Student: The target is a DUF1922 domain-containing protein from the TACK group: MIPLSMKRYVVALCHNCGEPRVVRMPARSFLCFRCGCRNSVSKVKFVGASDDIDEATYIAKRVRLARH

The starting nanobody, numbered sequentially along its chain, is: EVQLVESGGGLVQPGGSLRLSCAASGFTSSDFDYAWFRQAPGKEREGVSGIDSQTGTTYYADSVKGRFTISSDNAKNTVYLQMNSLRPEDTAVYYCARNERIYDDDGEPVEKDYWGKGTLVTVSS

Folding the sequences together gives this model.
Amino acid sequence: MIPLSMKRYVVALCHNCGEPRVVRMPARSFLCFRCGCRNSVSKVKFVGASDDIDEATYIAKRVRLARH
Amino acid sequence: EVQLVESGGGLVQPGGSLRLSCAASGFTSSDFDYAWFRQAPGKEREGVSGIDSQTGTTYYADSVKGRFTISSDNAKNTVYLQMNSLRPEDTAVYYCARNERIYDDDGEPVEKDYWGKGTLVTVSS
Repeated sequence: MIPLSMKRYVVALCHNCGEPRVVRMPARSFLCFRCGCRNSVSKVKFVGASDDIDEATYIAKRVRLARH
Repeated sequence: EVQLVESGGGLVQPGGSLRLSCAASGFTSSDFDYAWFRQAPGKEREGVSGIDSQTGTTYYADSVKGRFTISSDNAKNTVYLQMNSLRPEDTAVYYCARNERIYDDDGEPVEKDYWGKGTLVTVSS
């Protein structure tokens, strides 16, 4: 099922360490690959979204580089 | 019921290589990802590498990028970490993690994390 208003992929920031992660929707939560904290999708900051996995991955990489 | 069993740890000299394996058994979901974490004495557990089974995207910590490679063989329910050019600061217990997504009767996702017991890697002269 593909929601008309929802992108397939979101780029979310871990609430603990700020590491961006590409999250395939629908999801209620995700594990941060950097710090291991489980994040609720409803409580984290989104910094991008796309139906294209390559675009979502690019957004995540760009955000990660901007943090350093 | 469900299990993650790491293997491949050991003692290696600086500059050496090791390949860690994590065998998953008892899992029922086809929607999952794997990650390797490590914890050195007196330090917080930190992510080393991760791989998302659905997208194929990978994560590497800056300290291991270019030296470590994560891969998975989903037919064998196994994830690997190839560790090259090992350094003393890579000494740690390495843990395998699997995040599994299952959909309930209403189609809503439920995610759970599973952790292995860890395998020790010692990089020392």

Tutor: Every structure and outcome here comes from computation, not from measurement.

Student: What does Asp113Glu do in the binder's CDR3?

Tutor: It is expected to help. Asp113 touches the target's Leu31 and forms a salt bridge with its Arg38. Glu113 leaves Leu31 but keeps the bridge and lies against Arg38, which also gains a hydrogen bond from the binder's Asn99. The longer acid probably reaches the arginine more comfortably. This becomes the running best.

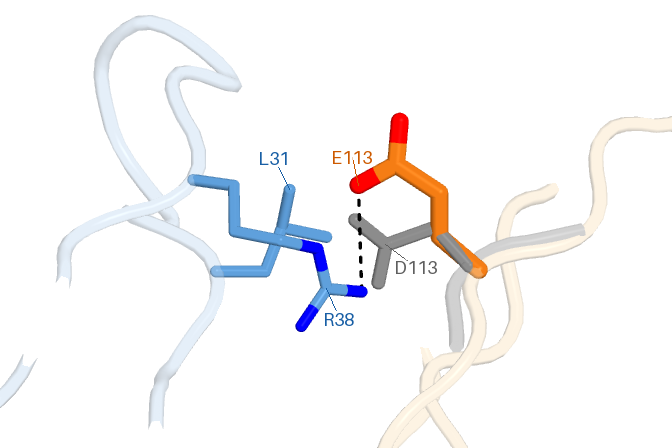
Asp113Glu beside Leu31 and Arg38, with the old side chain gray, the new one orange and target residues blue. The close-ups each come from a single predicted structure, whose polar contacts are dashed; a bond that most other predictions lack is treated as absent in the text.

Student: What about Asp33Phe in CDR1 with Gln54Glu in CDR2?

Tutor: The modelled interaction gets much weaker. Phe33 still touches the target's Phe33 but cannot keep the aspartate's salt bridge to target Arg21. Glu54 loses the glutamine's contact with target Arg24, and the binder shifts position. Either swap could be responsible, and neither is kept.

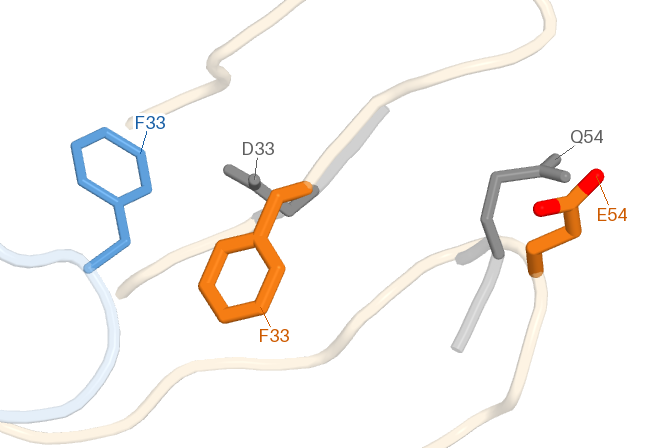
Asp33Phe and Gln54Glu with target Phe33, the old binder laid onto the new pose.

Student: And Glu113Trp?

Tutor: The predicted effect is strongly negative. Tryptophan rests against the target's Leu31, but both the salt bridge and binder Asn99's hydrogen bond to target Arg38 disappear. Hydrophobic contact seems a poor substitute for charge pairing here, so Glu113 stays.

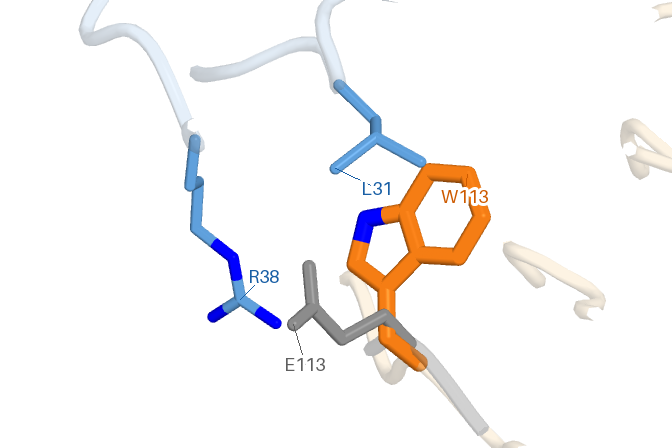
Glu113Trp with target Leu31 and Arg38.

Student: How does Tyr59Arg in CDR2 fare with Glu108Thr in CDR3?

Tutor: This variant is expected to be a far weaker binder. In the running best, Tyr59 lies against the target's Glu19, Phe33, Arg34 and Arg64, and Glu108 pairs with its Arg28. The variant has no reliable placement, so its contacts are unknown. Adding positive charge and removing an acid near those arginines may both cost something.

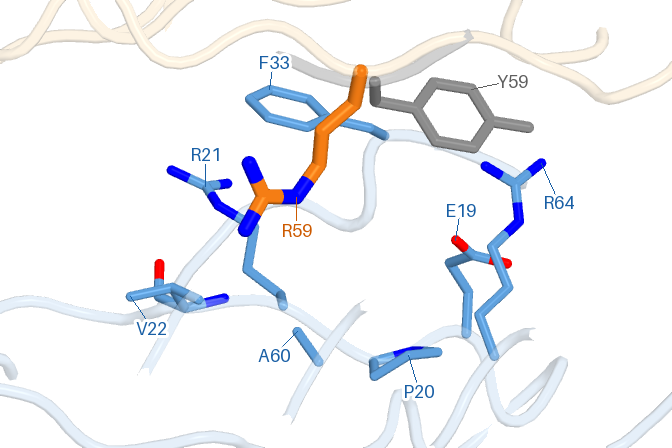
Tyr59Arg laid onto the earlier pose, near target Glu19, Arg21, Phe33 and Arg64.

Student: What happens with Thr58Leu in CDR2?

Tutor: The modelled interaction gets stronger. Neither threonine nor leucine touches the target consistently, so the contacts don't explain the gain. Leu58 joins Glu113 in the running best.

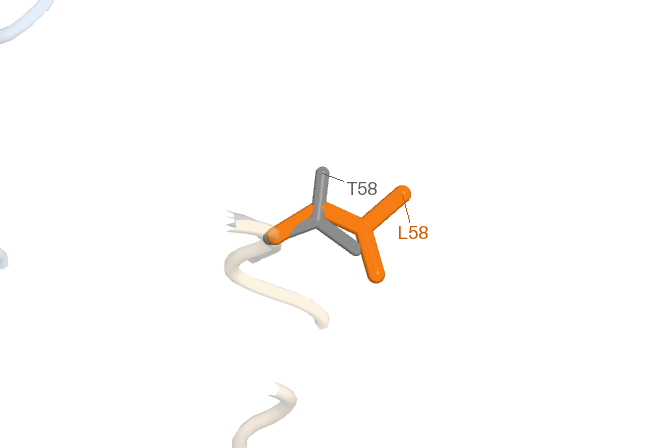
Thr58Leu, with no target residue close enough to draw.

Student: And Gly50Met in CDR2 with Glu113Met?

Tutor: They are expected to hurt badly. Gly50 only grazes the target's Phe33; now both methionines press against that ring, and Met113 also meets target Leu31. But the salt bridge to target Arg38 goes, as does binder Asp33's to target Arg21, although binder Glu111 picks up Arg21. Crowding and lost charge are both plausible causes.

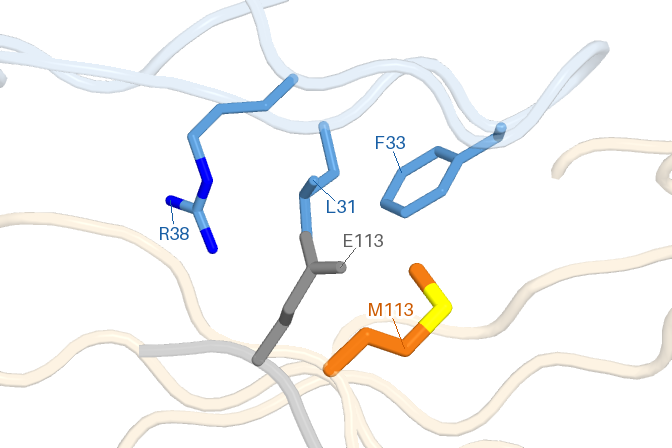
Glu113Met with target Leu31, Phe33 and Arg38.

Student: What does Tyr103Asp do in CDR3?

Tutor: Its predicted effect is negative. Tyr103 brushes the target's Arg24 and Pro26, while aspartate makes no lasting contact. Nearby, the binder's Glu108 and Glu111 lose a salt bridge and a hydrogen bond, respectively, to target Arg28. The tyrosine may help position the loop, and it stays.

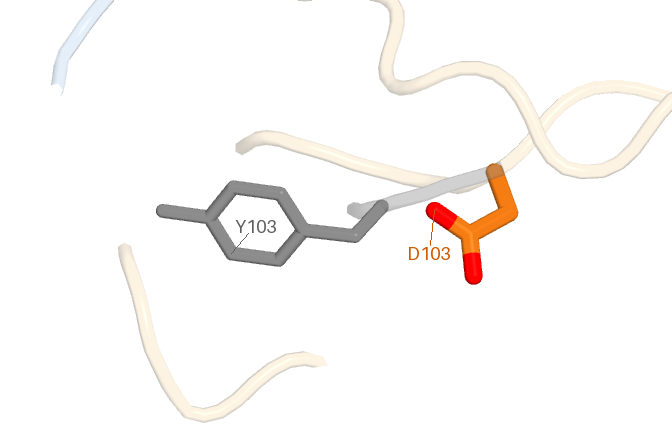
Tyr103Asp, the old binder laid onto the new pose, with no target residue close enough to draw.

Student: What about Thr55Arg in CDR2 with Glu108Gln?

Tutor: The modelled interaction gets far weaker. Thr55 nestles against the target's Tyr9, Val22 and Ile53. Arginine keeps only Ile53 and brings positive charge close to target Arg24. Neutral Gln108 gives up the salt bridge to target Arg28, and binder Asp52 loses its bridge to target Arg21. Both swaps look electrostatically unfavorable, though their effects can't be separated.

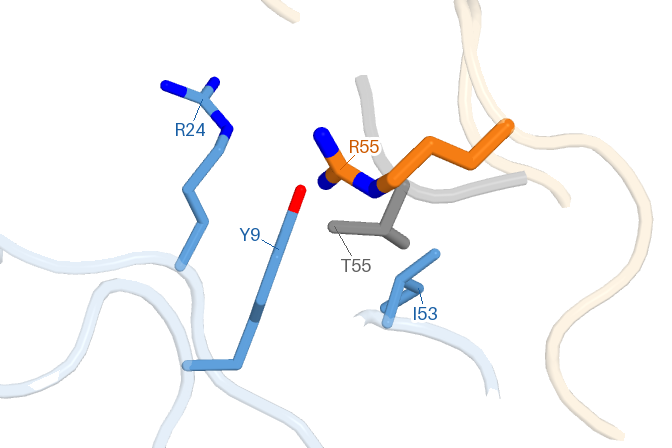
Thr55Arg with target Tyr9, Arg24 and Ile53, the old binder laid onto the new pose.

Student: And Asp52Leu in CDR2?

Tutor: That is expected to give a weaker binder. Leucine trades the salt bridge with the target's Arg21 for contact with its Phe33. The charge pair is apparently worth more, so Asp52 remains.

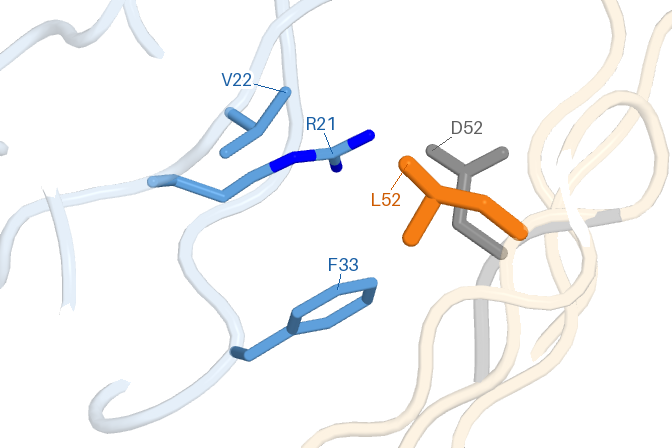
Asp52Leu with target Arg21, Val22 and Phe33.

Student: How about Tyr59Phe with Tyr103Leu?

Tutor: The pair is expected to hurt. Phe59 keeps the target's Glu19, Phe33 and Arg34 but, lacking the hydroxyl, no longer reaches its Arg64. Leu103 loses the tyrosine's light touch on the target, and binder Glu108 again parts from target Arg28. Either swap may contribute, and both tyrosines stay.

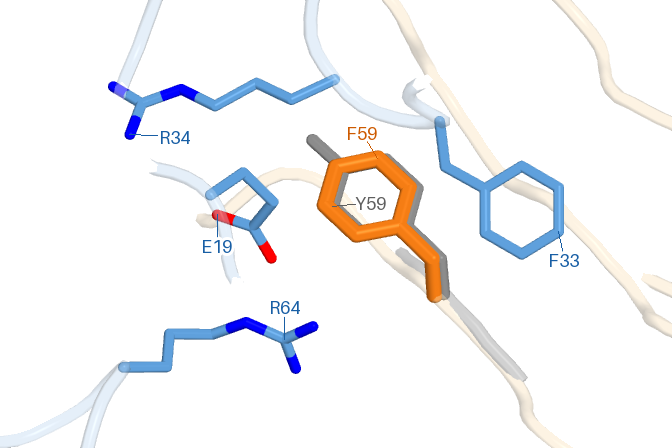
Tyr59Phe with target Glu19, Phe33, Arg34 and Arg64.

Student: What do Asp33Ser and Tyr34Trp do in CDR1?

Tutor: Their predicted effect is positive. Ser33 gives up the salt bridge to target Arg21 but still touches target Phe33, which Trp34, like the tyrosine, only skims. The binder's Thr57 now meets that ring too, and its Tyr103 settles against target Pro26, hydrogen bonding to the backbone. So this bridge is dispensable here, though neither swap can claim the gain alone. Both enter the running best.

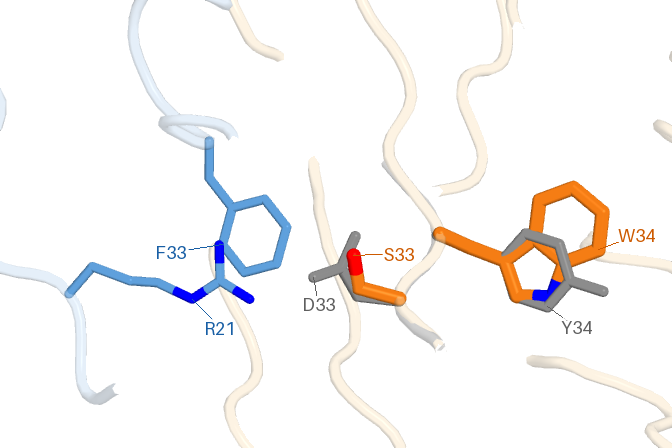
Asp33Ser and Tyr34Trp with target Arg21 and Phe33.

Student: And Gln54Glu with Thr55Gly?

Tutor: The variant is expected to be a much weaker binder. Gln54 hydrogen bonds to the target's Arg24, and Thr55 touches its Tyr9, Val22 and Ile53. Neither replacement holds a contact, the binder moves, and its Asp52 loses target Arg21. An acid near an arginine doesn't guarantee a salt bridge, and glycine may also loosen the loop.

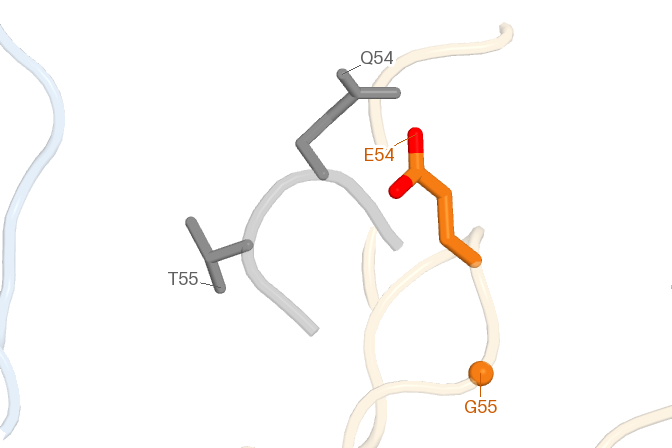
Gln54Glu and Thr55Gly, the old binder laid onto the new pose, with no target residue close enough to draw.

Student: What about Asp31Tyr in CDR1 with Gly50Ile?

Tutor: The predicted effect is strongly negative. In the running best, Asp31 has no stable partner and Gly50 just brushes the target's Phe33. The variant cannot be placed with confidence. Isoleucine might crowd that ring, but position 50 is never changed alone, so this is tentative.

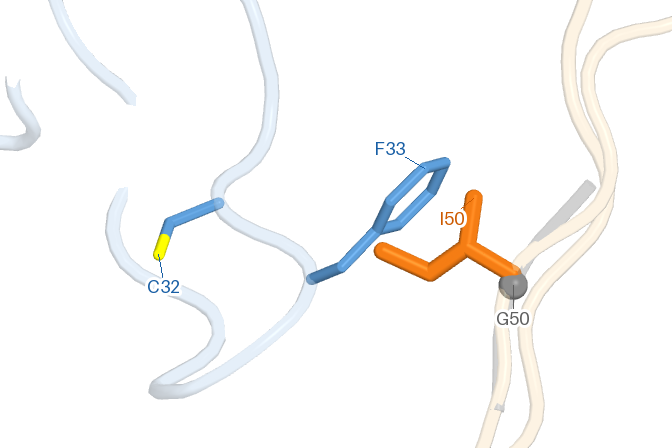
Gly50Ile laid onto the earlier pose, beside target Cys32 and Phe33.

Student: And Tyr59Pro?

Tutor: It is expected to hurt a great deal. Proline keeps the target's Arg64 but abandons its Glu19, Phe33 and Arg34. The binder's neighboring Tyr60 also loses its backbone hydrogen bond to Arg64. Proline probably both removes a broad contact surface and distorts the backbone.

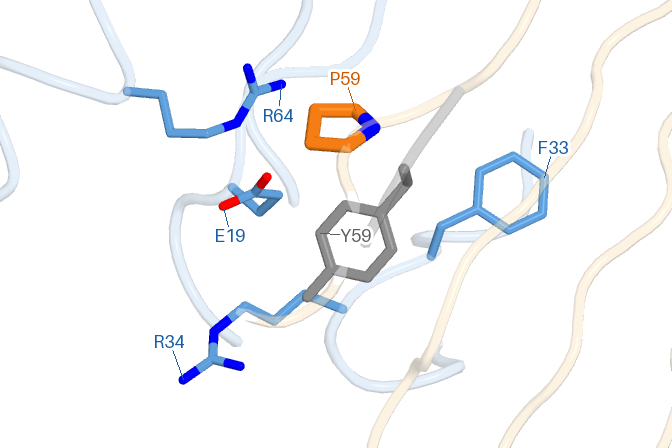
Tyr59Pro with target Glu19, Phe33, Arg34 and Arg64.

Student: How does Thr57Tyr in CDR2 fare with Asn99Asp in CDR3?

Tutor: This variant is expected to be a stronger binder. Threonine touches just the target's Phe33, whereas tyrosine also reaches its Arg21, Val22 and helical Thr57, Ala60 and Lys61. Asp99 replaces a hydrogen bond to target Arg38 with a salt bridge, and both touches target Leu31 and hydrogen bonds to its backbone. Binder Leu58 adds a backbone hydrogen bond to Lys61. Both swaps plausibly contribute, and both go into the running best.

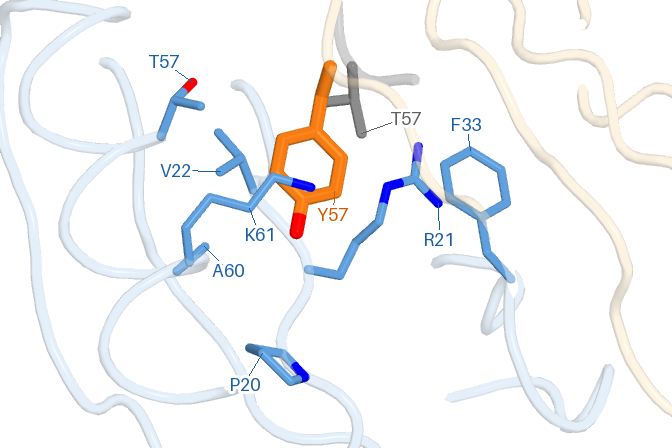
Thr57Tyr among target Arg21, Val22, Phe33, Thr57, Ala60 and Lys61.

Student: What about Thr55Val with Gly107Lys in CDR3?

Tutor: The modelled interaction gets weaker. Valine keeps threonine's contacts with the target's Tyr9 and Ile53, and position 107 stays clear of the target either way. However, binder Asp52 switches from target Arg21 to Arg24, and binder Tyr57 loses target Arg21 and Val22. The missing hydroxyl or the added charge could be responsible, and neither swap is kept.

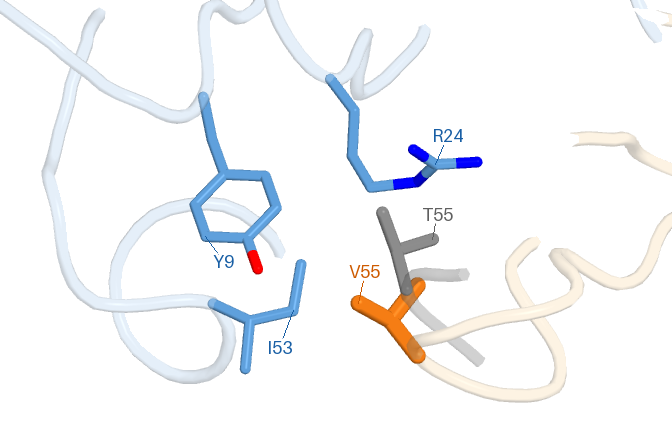
Thr55Val with target Tyr9, Arg24 and Ile53.

Student: And Asp105Ser in CDR3?

Tutor: The predicted effect is essentially neutral. Neither residue engages the target consistently, which suggests that not every acid in this loop matters. The running best keeps Asp105.

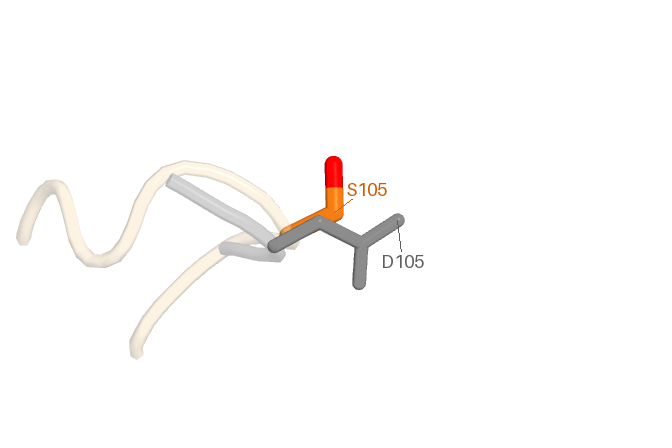
Asp105Ser, with no target residue close enough to draw.

Student: Which design comes out best overall?

Tutor: The one carrying Asp33Ser, Tyr34Trp, Thr57Tyr, Thr58Leu, Asn99Asp and Asp113Glu. It is expected to be a far stronger binder than the start, and its modelled interface is confident.

Its sequence is: EVQLVESGGGLVQPGGSLRLSCAASGFTSSDFSWAWFRQAPGKEREGVSGIDSQTGYLYYADSVKGRFTISSDNAKNTVYLQMNSLRPEDTAVYYCARDERIYDDDGEPVEKEYWGKGTLVTVSS

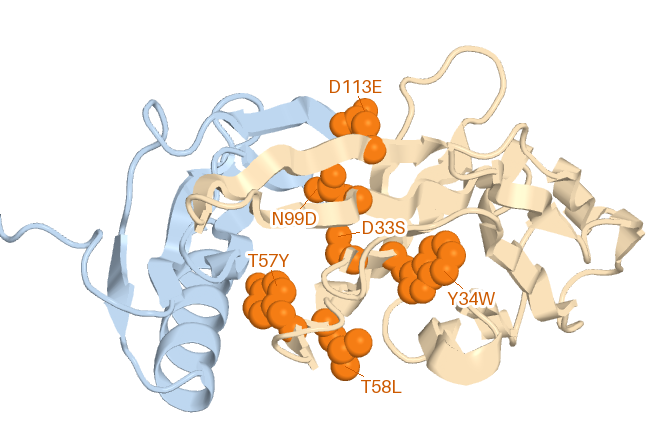
The final complex, target pale blue and binder pale orange, with side chains that differ from the start as orange spheres.

Student: So what does this target want from a binder?

Tutor: The predictions favor well-placed acids facing its arginines: the binder's Asp52 for Arg21, Asp99 and Glu113 for Arg38, and probably Glu108 for Arg28. They favor tyrosines at binder positions 57 and 59, spanning the target's Phe33 and its helix, and at 103, beside target Pro26. Leu58 is favored too, without a clear reason. Less certainly, since these were only changed in pairs, they favor Ser33 with Trp34, glycine at 50, and neutral, polar Gln54 and Thr55.

They disfavor trading the salt bridges at 52 or 113 for hydrophobic contact, proline at 59 and aspartate at 103. Bulk at 50 and added positive charge near the target's arginines also look best avoided, although that evidence comes only from paired swaps.